The binder, a nanobody, covered a mostly helical surface of an EexN family lipoprotein from Gammaproteobacteria, where charged side chains lay among a few nonpolar ones. All structures and changes in binding described here were computed, and none was checked by measurement.

Target sequence: MTVRTLTSIAVLVALASASACSNRRIYEASHQNRLQECEKLADSQRQTCKAEYSESYDEYRRRLEAEK

Starting nanobody: DVQLVESGGGSVQAGGSLRLSCAASGKVLALYAVGWFRQAPGKEREGVAAGRRSSGITYYADSVKGRFTVSLDNAENTVYLQMNSLKPEDTALYYCAARREPSRYVFPEDKYNYWGQGTQVTVSS

In silico complex, binder last:
């Protein structure tokens, strides 16, 4: 086992841990982008659009976990 | 993996009321929204009303606001559409549909993945 091989294993473990944190961050960033897109809509559509992206990551995870 | 079955359609005079039911079965707990579409002969299918399963937030087409009410009974996995003050232009085949994800628009047909067979509503003048 070389130093590069041990470093690669540690990076893979760190990436797996970061992937769990990244799922929340990706979800939240996507929803923020969608909410910004909602602001570009006409007044009559804007509030409905915002409501569609009001589910928090924790609520989303609970919904998916309830199906398991 | 989700089945939707509509019921409650029928014939009624203008000004009357009907209540449609949509029974959902299968993997229903992950559904995001359930709603109603309708298609009149010779017309494109259009969104009517929808409800968010978890939050209870509801959406309505402008043509039905104040006359129709969507409600959800999560304990029975059933969605209702109460239709009041019916008009001949409400005559259509009414479909229940469900989706698992939010959408920029609440009635985009391509985001609704599960559909019932439809129930006919006929409103005579």
């Amino acid at each position: 086992m070389t130093v590069r091989t041990l470093t690669s294993i540690a990076v893979l473990v760190a990436l797996a841990s970061a992937s769990a944190c990244s799922n929340r961050r990706i979800y939240e960033a996507s929803h923020q982008n969608r909410l910004q897109e909602c602001e570009k809509l006409a007044d009559s559509q804007r509030q409905t659009c915002k409501a569609e992206y009001s589910e928090s990551y924790d609520e989303y995870r609970r919904r998916l976990e309830a199906e398991k | 993996d989700v089945q939707l079955v509509e019921s409650g359609g029928g014939s009624v005079q203008a000004g009357g009321s009907l209540r449609l039911s949509c029974a959902a079965s299968g993997k229903v707990l992950a559904l995001y929204a359930v709603g109603w579409f309708r298609q009149a002969p010779g017309k494109e299918r259009e969104g009517v009303a929808a409800g968010r399963r978890s939050s209870g937030i509801t959406y309505y087409a402008d043509s039905v606001k104040g006359r129709f009410t969507v409600s959800l009974d999560n304990a029975e996995n059933t969605v209702y559409l109460q239709m009041n003050s019916l008009k001949p232009e409400d005559t259509a085949l009414y479909y229940c549909a469900a989706r698992r994800e939010p959408s920029r628009y609440v009635f985009p047909e391509d985001k609704y993945n599960y559909w019932g067979q439809g129930t006919q509503v006929t409103v005579s003048s």

Residues are numbered sequentially along each chain, not by an antibody scheme. Every mutation was in one of the nanobody's three binding loops (CDR1 to CDR3) and was made on the parent sequence, meaning the best design up to that point.

## Mutant 1: R104M and D110S

In CDR3, R104 made a backbone hydrogen bond to the target's Y53, while D110 had no steady contact. The pair of mutations was predicted to strengthen binding and was carried forward. M104 kept the hydrogen bond and packed against the target's R34, E37, C49 and Y53, whereas S110 made no lasting contact. Flexible, uncharged methionine probably suited this patch better than arginine, though the two mutations were not tested separately.

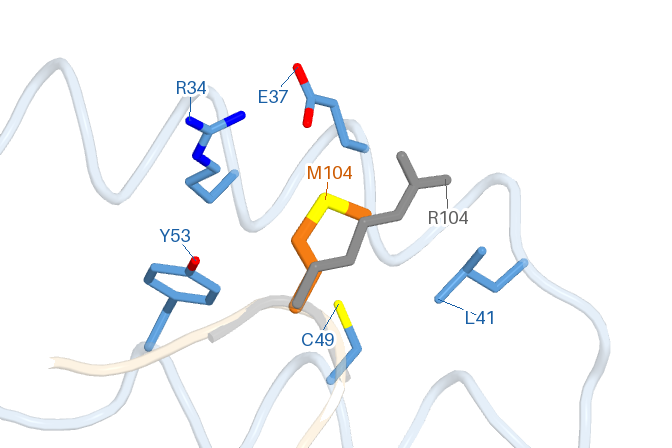
R104M beside target R34, E37, L41, C49 and Y53, with the old side chain gray, the new one orange and target residues blue. Here and below, any dashes link polar atoms that lie close in one sampled model; the text follows the consensus of the predictions, so the two can differ.

## Mutant 2: I57V and R99L

I57 in CDR2 only grazed the target's A51, and R99 in CDR3 formed a salt bridge with the target's E52. Replacing both was predicted to weaken binding greatly, and no reliable bound arrangement emerged. Leucine cannot pair with a carboxylate, so losing the salt bridge was a plausible cause, although I57V may have contributed.

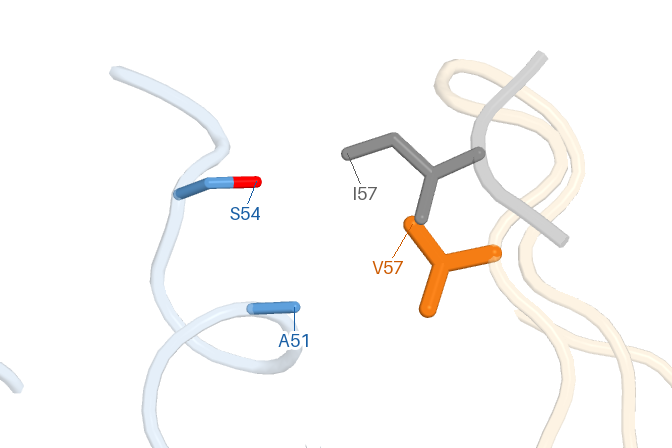
I57V near target A51 and S54.

## Mutant 3: M104P and V106P

M104 lay against the target's R34, E37, C49 and Y53, and its CDR3 neighbor V106 against T48 and E52. The double substitution was computed to be highly unfavorable, leaving the nanobody's placement uncertain. Proline restricts the backbone and lacks an amide hydrogen, so two close together may have distorted the loop.

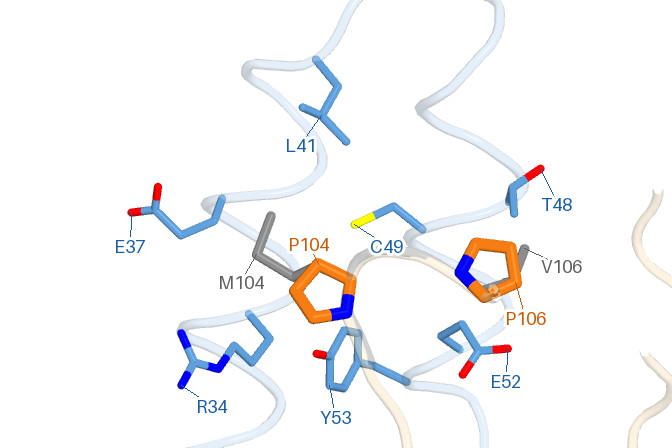
M104P and V106P among target R34, E37, T48, C49, E52 and Y53.

## Mutant 4: K27N and R99K

K27 in CDR1 rested on the target's E67, and R99 paired with the target's E52. This mutant was predicted to destabilize the complex severely and gave no dependable model of it. Lysine kept the charge at 99, but perhaps could not match arginine's reach and hydrogen-bonding geometry. The shorter, neutral N27 could also have been responsible.

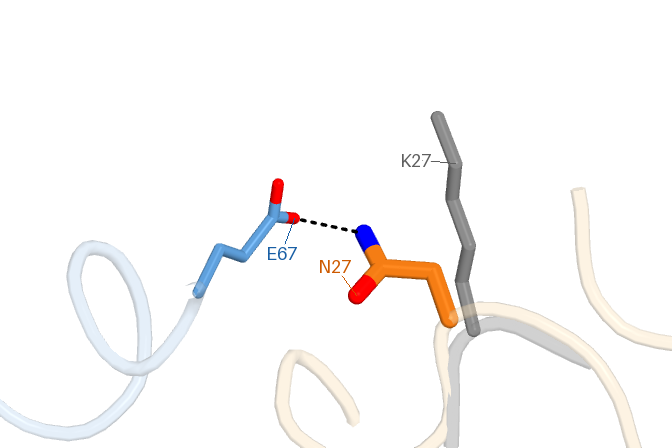
K27N next to target E67.

## Mutant 5: R99Y

Here only R99, the salt-bridge partner of the target's E52, was replaced. Predicted binding weakened sharply, and the nanobody could not be placed with confidence. This isolated position 99 as sensitive. Together with the leucine and lysine mutants, it suggested a need for arginine's charge and shape.

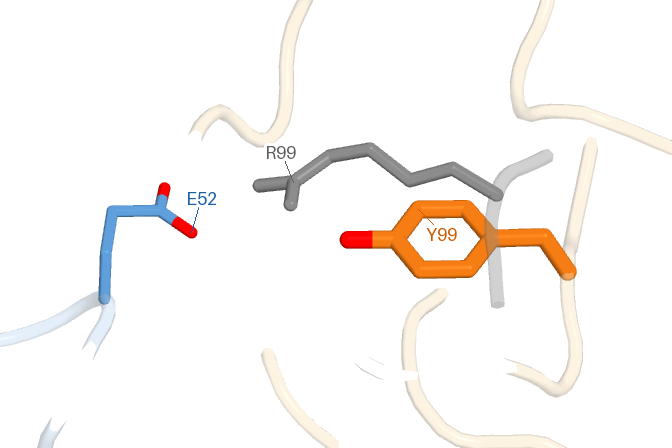
R99Y next to target E52.

## Mutant 6: R99Y and P102L

In the parent sequence, R99 paired with the target's E52, and P102 in CDR3 packed on E52 and Y53. Changing both was computed to be very unfavorable, with no trustworthy bound model. R99Y had done as much alone, so the result showed only that P102L did not rescue it.

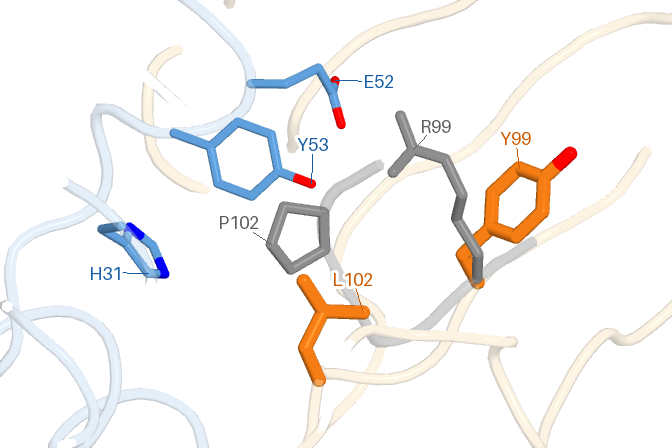
P102L and R99Y laid onto the parent's pose, with target H31, E52 and Y53.

## Mutant 7: R100L and M104P

R100 in CDR3 made a backbone hydrogen bond to the target's R63 and, in this parent, a salt bridge with E67. M104 occupied the patch around the target's Y53. The combination was predicted to weaken binding substantially. L100 retained the backbone bond but lost the salt bridge, while P104 touched only Y53 and no longer hydrogen-bonded to it. Both losses probably mattered.

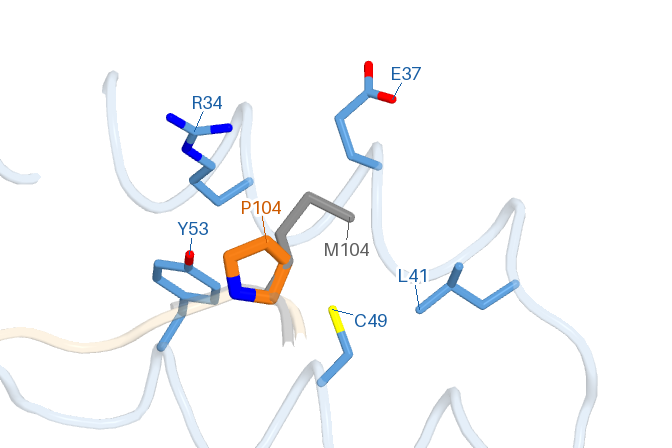
M104P with target R34, E37, L41, C49 and Y53.

## Mutant 8: R52N and R100G

The nanobody's R52, in CDR2, hydrogen-bonded to the backbone of the target's A51, and R100 engaged the target's R63 and E67. These mutations were predicted to destabilize the complex greatly, and no credible arrangement was found. Asparagine may have been too short to reach A51, and glycine may have loosened CDR3 as well as removing a charge. Their effects could not be separated.

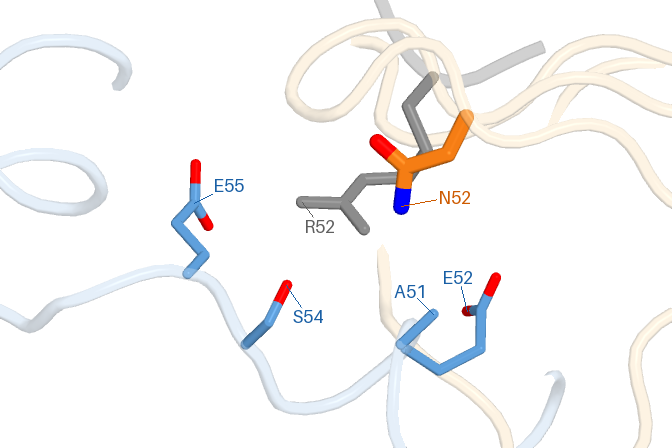
R52N near target A51, E52, S54 and E55.

## Mutant 9: L31E

L31 in CDR1 made only glancing contact with the target's R63. Glutamate here was computed to be strongly unfavorable, leaving the binding mode unresolved. So slight a contact did not explain the result. Leucine may have supported the loop's shape, or the new charge may have been repelled by the target's E67.

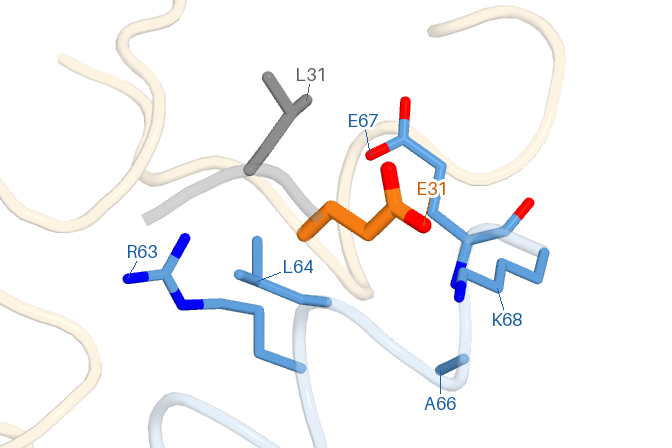
L31E laid onto the parent's pose, with target R63, L64, A66, E67 and K68.

## Mutant 10: M104P

This mutation replaced only M104, which packed on four target residues and made a backbone hydrogen bond to one of them, Y53. It was predicted to weaken binding. P104 kept only its packing on Y53, presumably because proline could neither reach across the patch nor donate a backbone hydrogen bond. The loss was smaller than in mutants 3 and 7, suggesting that V106P and R100L had each added a cost.

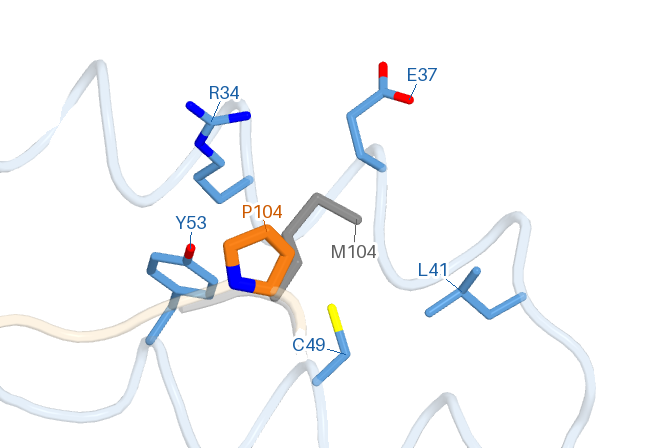
M104P against target R34, E37, L41, C49 and Y53.

## Mutant 11: S54H

The nanobody's S54, in CDR2, had no steady contact with the target. Histidine was predicted to stabilize the complex, and this mutant became the parent sequence. H54 packed on the target's R63, as did the nanobody's A30. The larger ring probably spanned a gap that serine could not, offering arginine a flat surface.

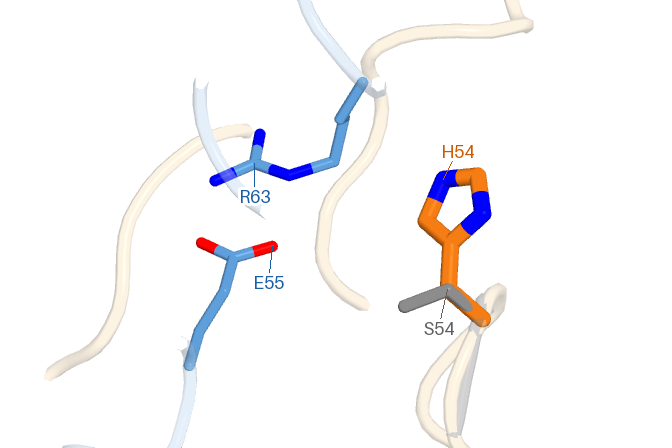
S54H near target E55 and R63.

## Mutant 12: Y32F and P108A

Y32 in CDR1 hydrogen-bonded to the backbone of the target's E52 and packed on E55 and R63. P108 in CDR3 had no persistent contact. Together the mutations were computed to be favorable, and both were kept. F32 gave up the hydrogen bond but packed on E52, E55 and R63, while A108 still made no steady contact. The ring apparently mattered more than its hydroxyl, although the gain could also have come from A108 relaxing CDR3.

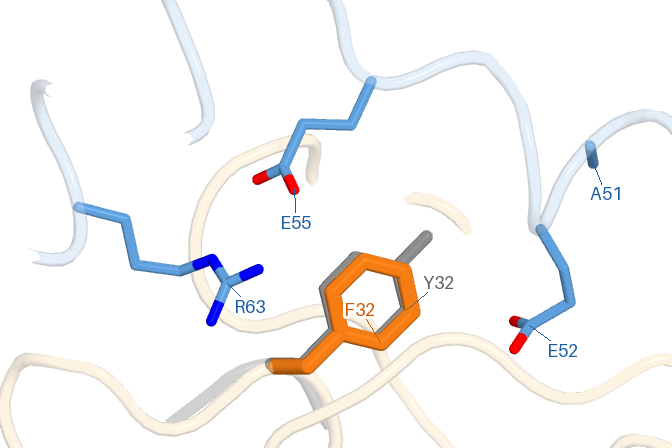
Y32F among target A51, E52, E55 and R63.

## Mutant 13: K27L and L29F

In CDR1, K27 touched the target's E67, while L29 packed on A66 and E67 and made a backbone hydrogen bond to E67. A large weakening of binding was predicted, with no convincing model of the complex. Losing a positive charge near E67 or crowding the site with phenylalanine could each have been the cause.

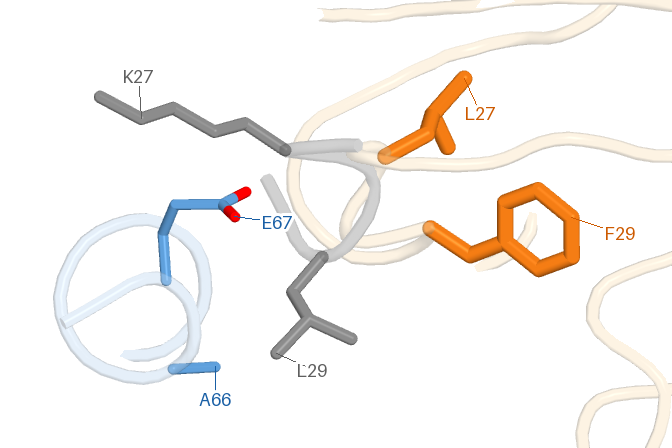
L29F and K27L laid onto the parent's pose, with target A66 and E67.

## Mutant 14: M104W

By now M104 packed on the target's L41 as well as R34, E37, C49 and Y53. Tryptophan was predicted to destabilize the complex. W104 preserved the backbone bond to Y53 but packed only on E37 and C49, and the nanobody's Y105 lost contact with L41. The broad, rigid ring probably could not follow the surface as methionine did.

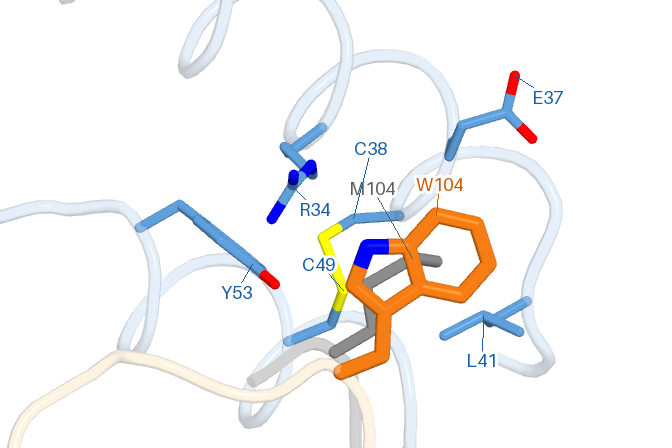
M104W with target R34, E37, C38, L41, C49 and Y53.

## Mutant 15: V28E

V28 in CDR1 just brushed the target's E67. The change to glutamate was computed to be unfavorable. E28 made no steady contact, the nanobody's L29 and A30 lost their backbone hydrogen bonds to E67, and M104 lost contact with the target's L41. R100 regained a salt bridge with E67, but this did not compensate. Repulsion between the two glutamates may have shifted CDR1.

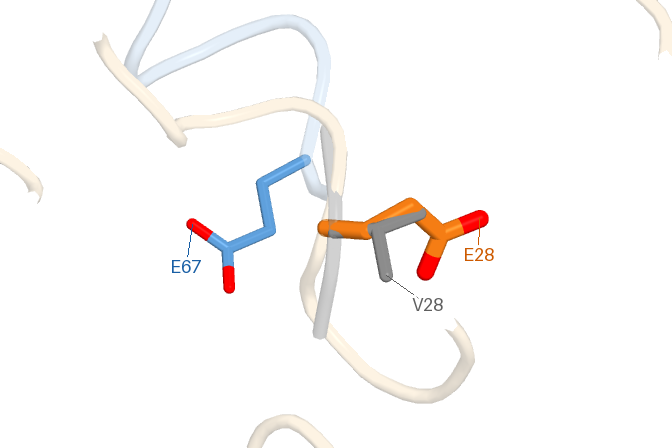
V28E next to target E67.

## Mutant 16: S103H

S103 in CDR3 made a backbone hydrogen bond to the target's E52. Histidine left predicted binding essentially unchanged and was not adopted. H103 kept the bond, as a backbone interaction would allow. The nanobody's Y59 gained contact with the target's A51 while M104 lost R34 and Y53, changes that may have offset each other.

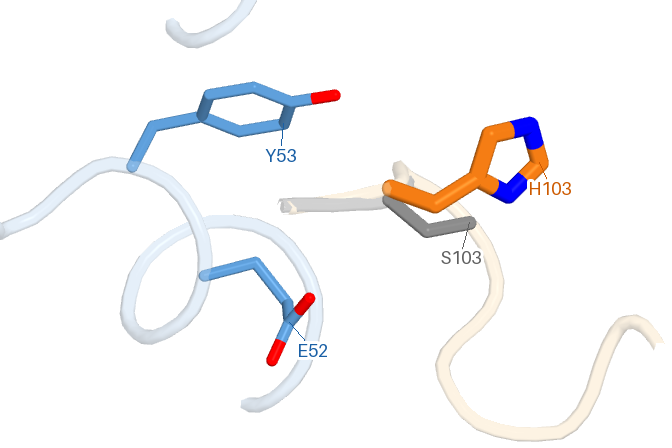
S103H beside target E52 and Y53.

## The final design and the target's preferences

The best design overall was mutant 12, carrying Y32F, S54H, R104M, P108A and D110S. It was predicted to bind far more strongly than the starting nanobody, with a confidently modelled interface.

Final sequence: DVQLVESGGGSVQAGGSLRLSCAASGKVLALFAVGWFRQAPGKEREGVAAGRRHSGITYYADSVKGRFTVSLDNAENTVYLQMNSLKPEDTALYYCAARREPSMYVFAESKYNYWGQGTQVTVSS

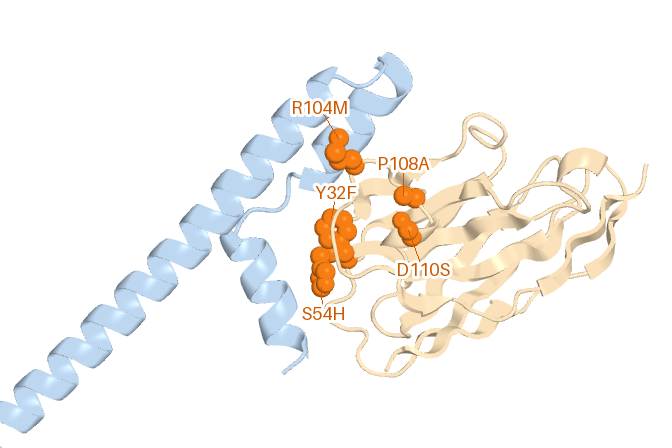
The final complex, with the target pale blue, the nanobody pale orange and side chains that differ from the start as orange spheres.

The predictions favored an interface centered on the target's E52, with arginine at nanobody position 99 supplying a salt bridge. Y59 and the backbone of S103 hydrogen-bonded to the same glutamate, and F32, P102 and V106 packed around it. On the target's R34, E37, L41, C49 and Y53, they favored a flexible, nonpolar methionine at nanobody position 104. Beside the target's R63, they favored rings: histidine at 54 and, less certainly, phenylalanine at 32.

The target's R63 and E67 also anchored backbone hydrogen bonds from the nanobody's L29, A30 and R100. Keeping K27, L29, R52, R100 and V106 looked prudent, though none was mutated alone. The predictions argued against replacing R99, putting proline or tryptophan at 104, or placing glutamate at 28 or 31, near the target's E67.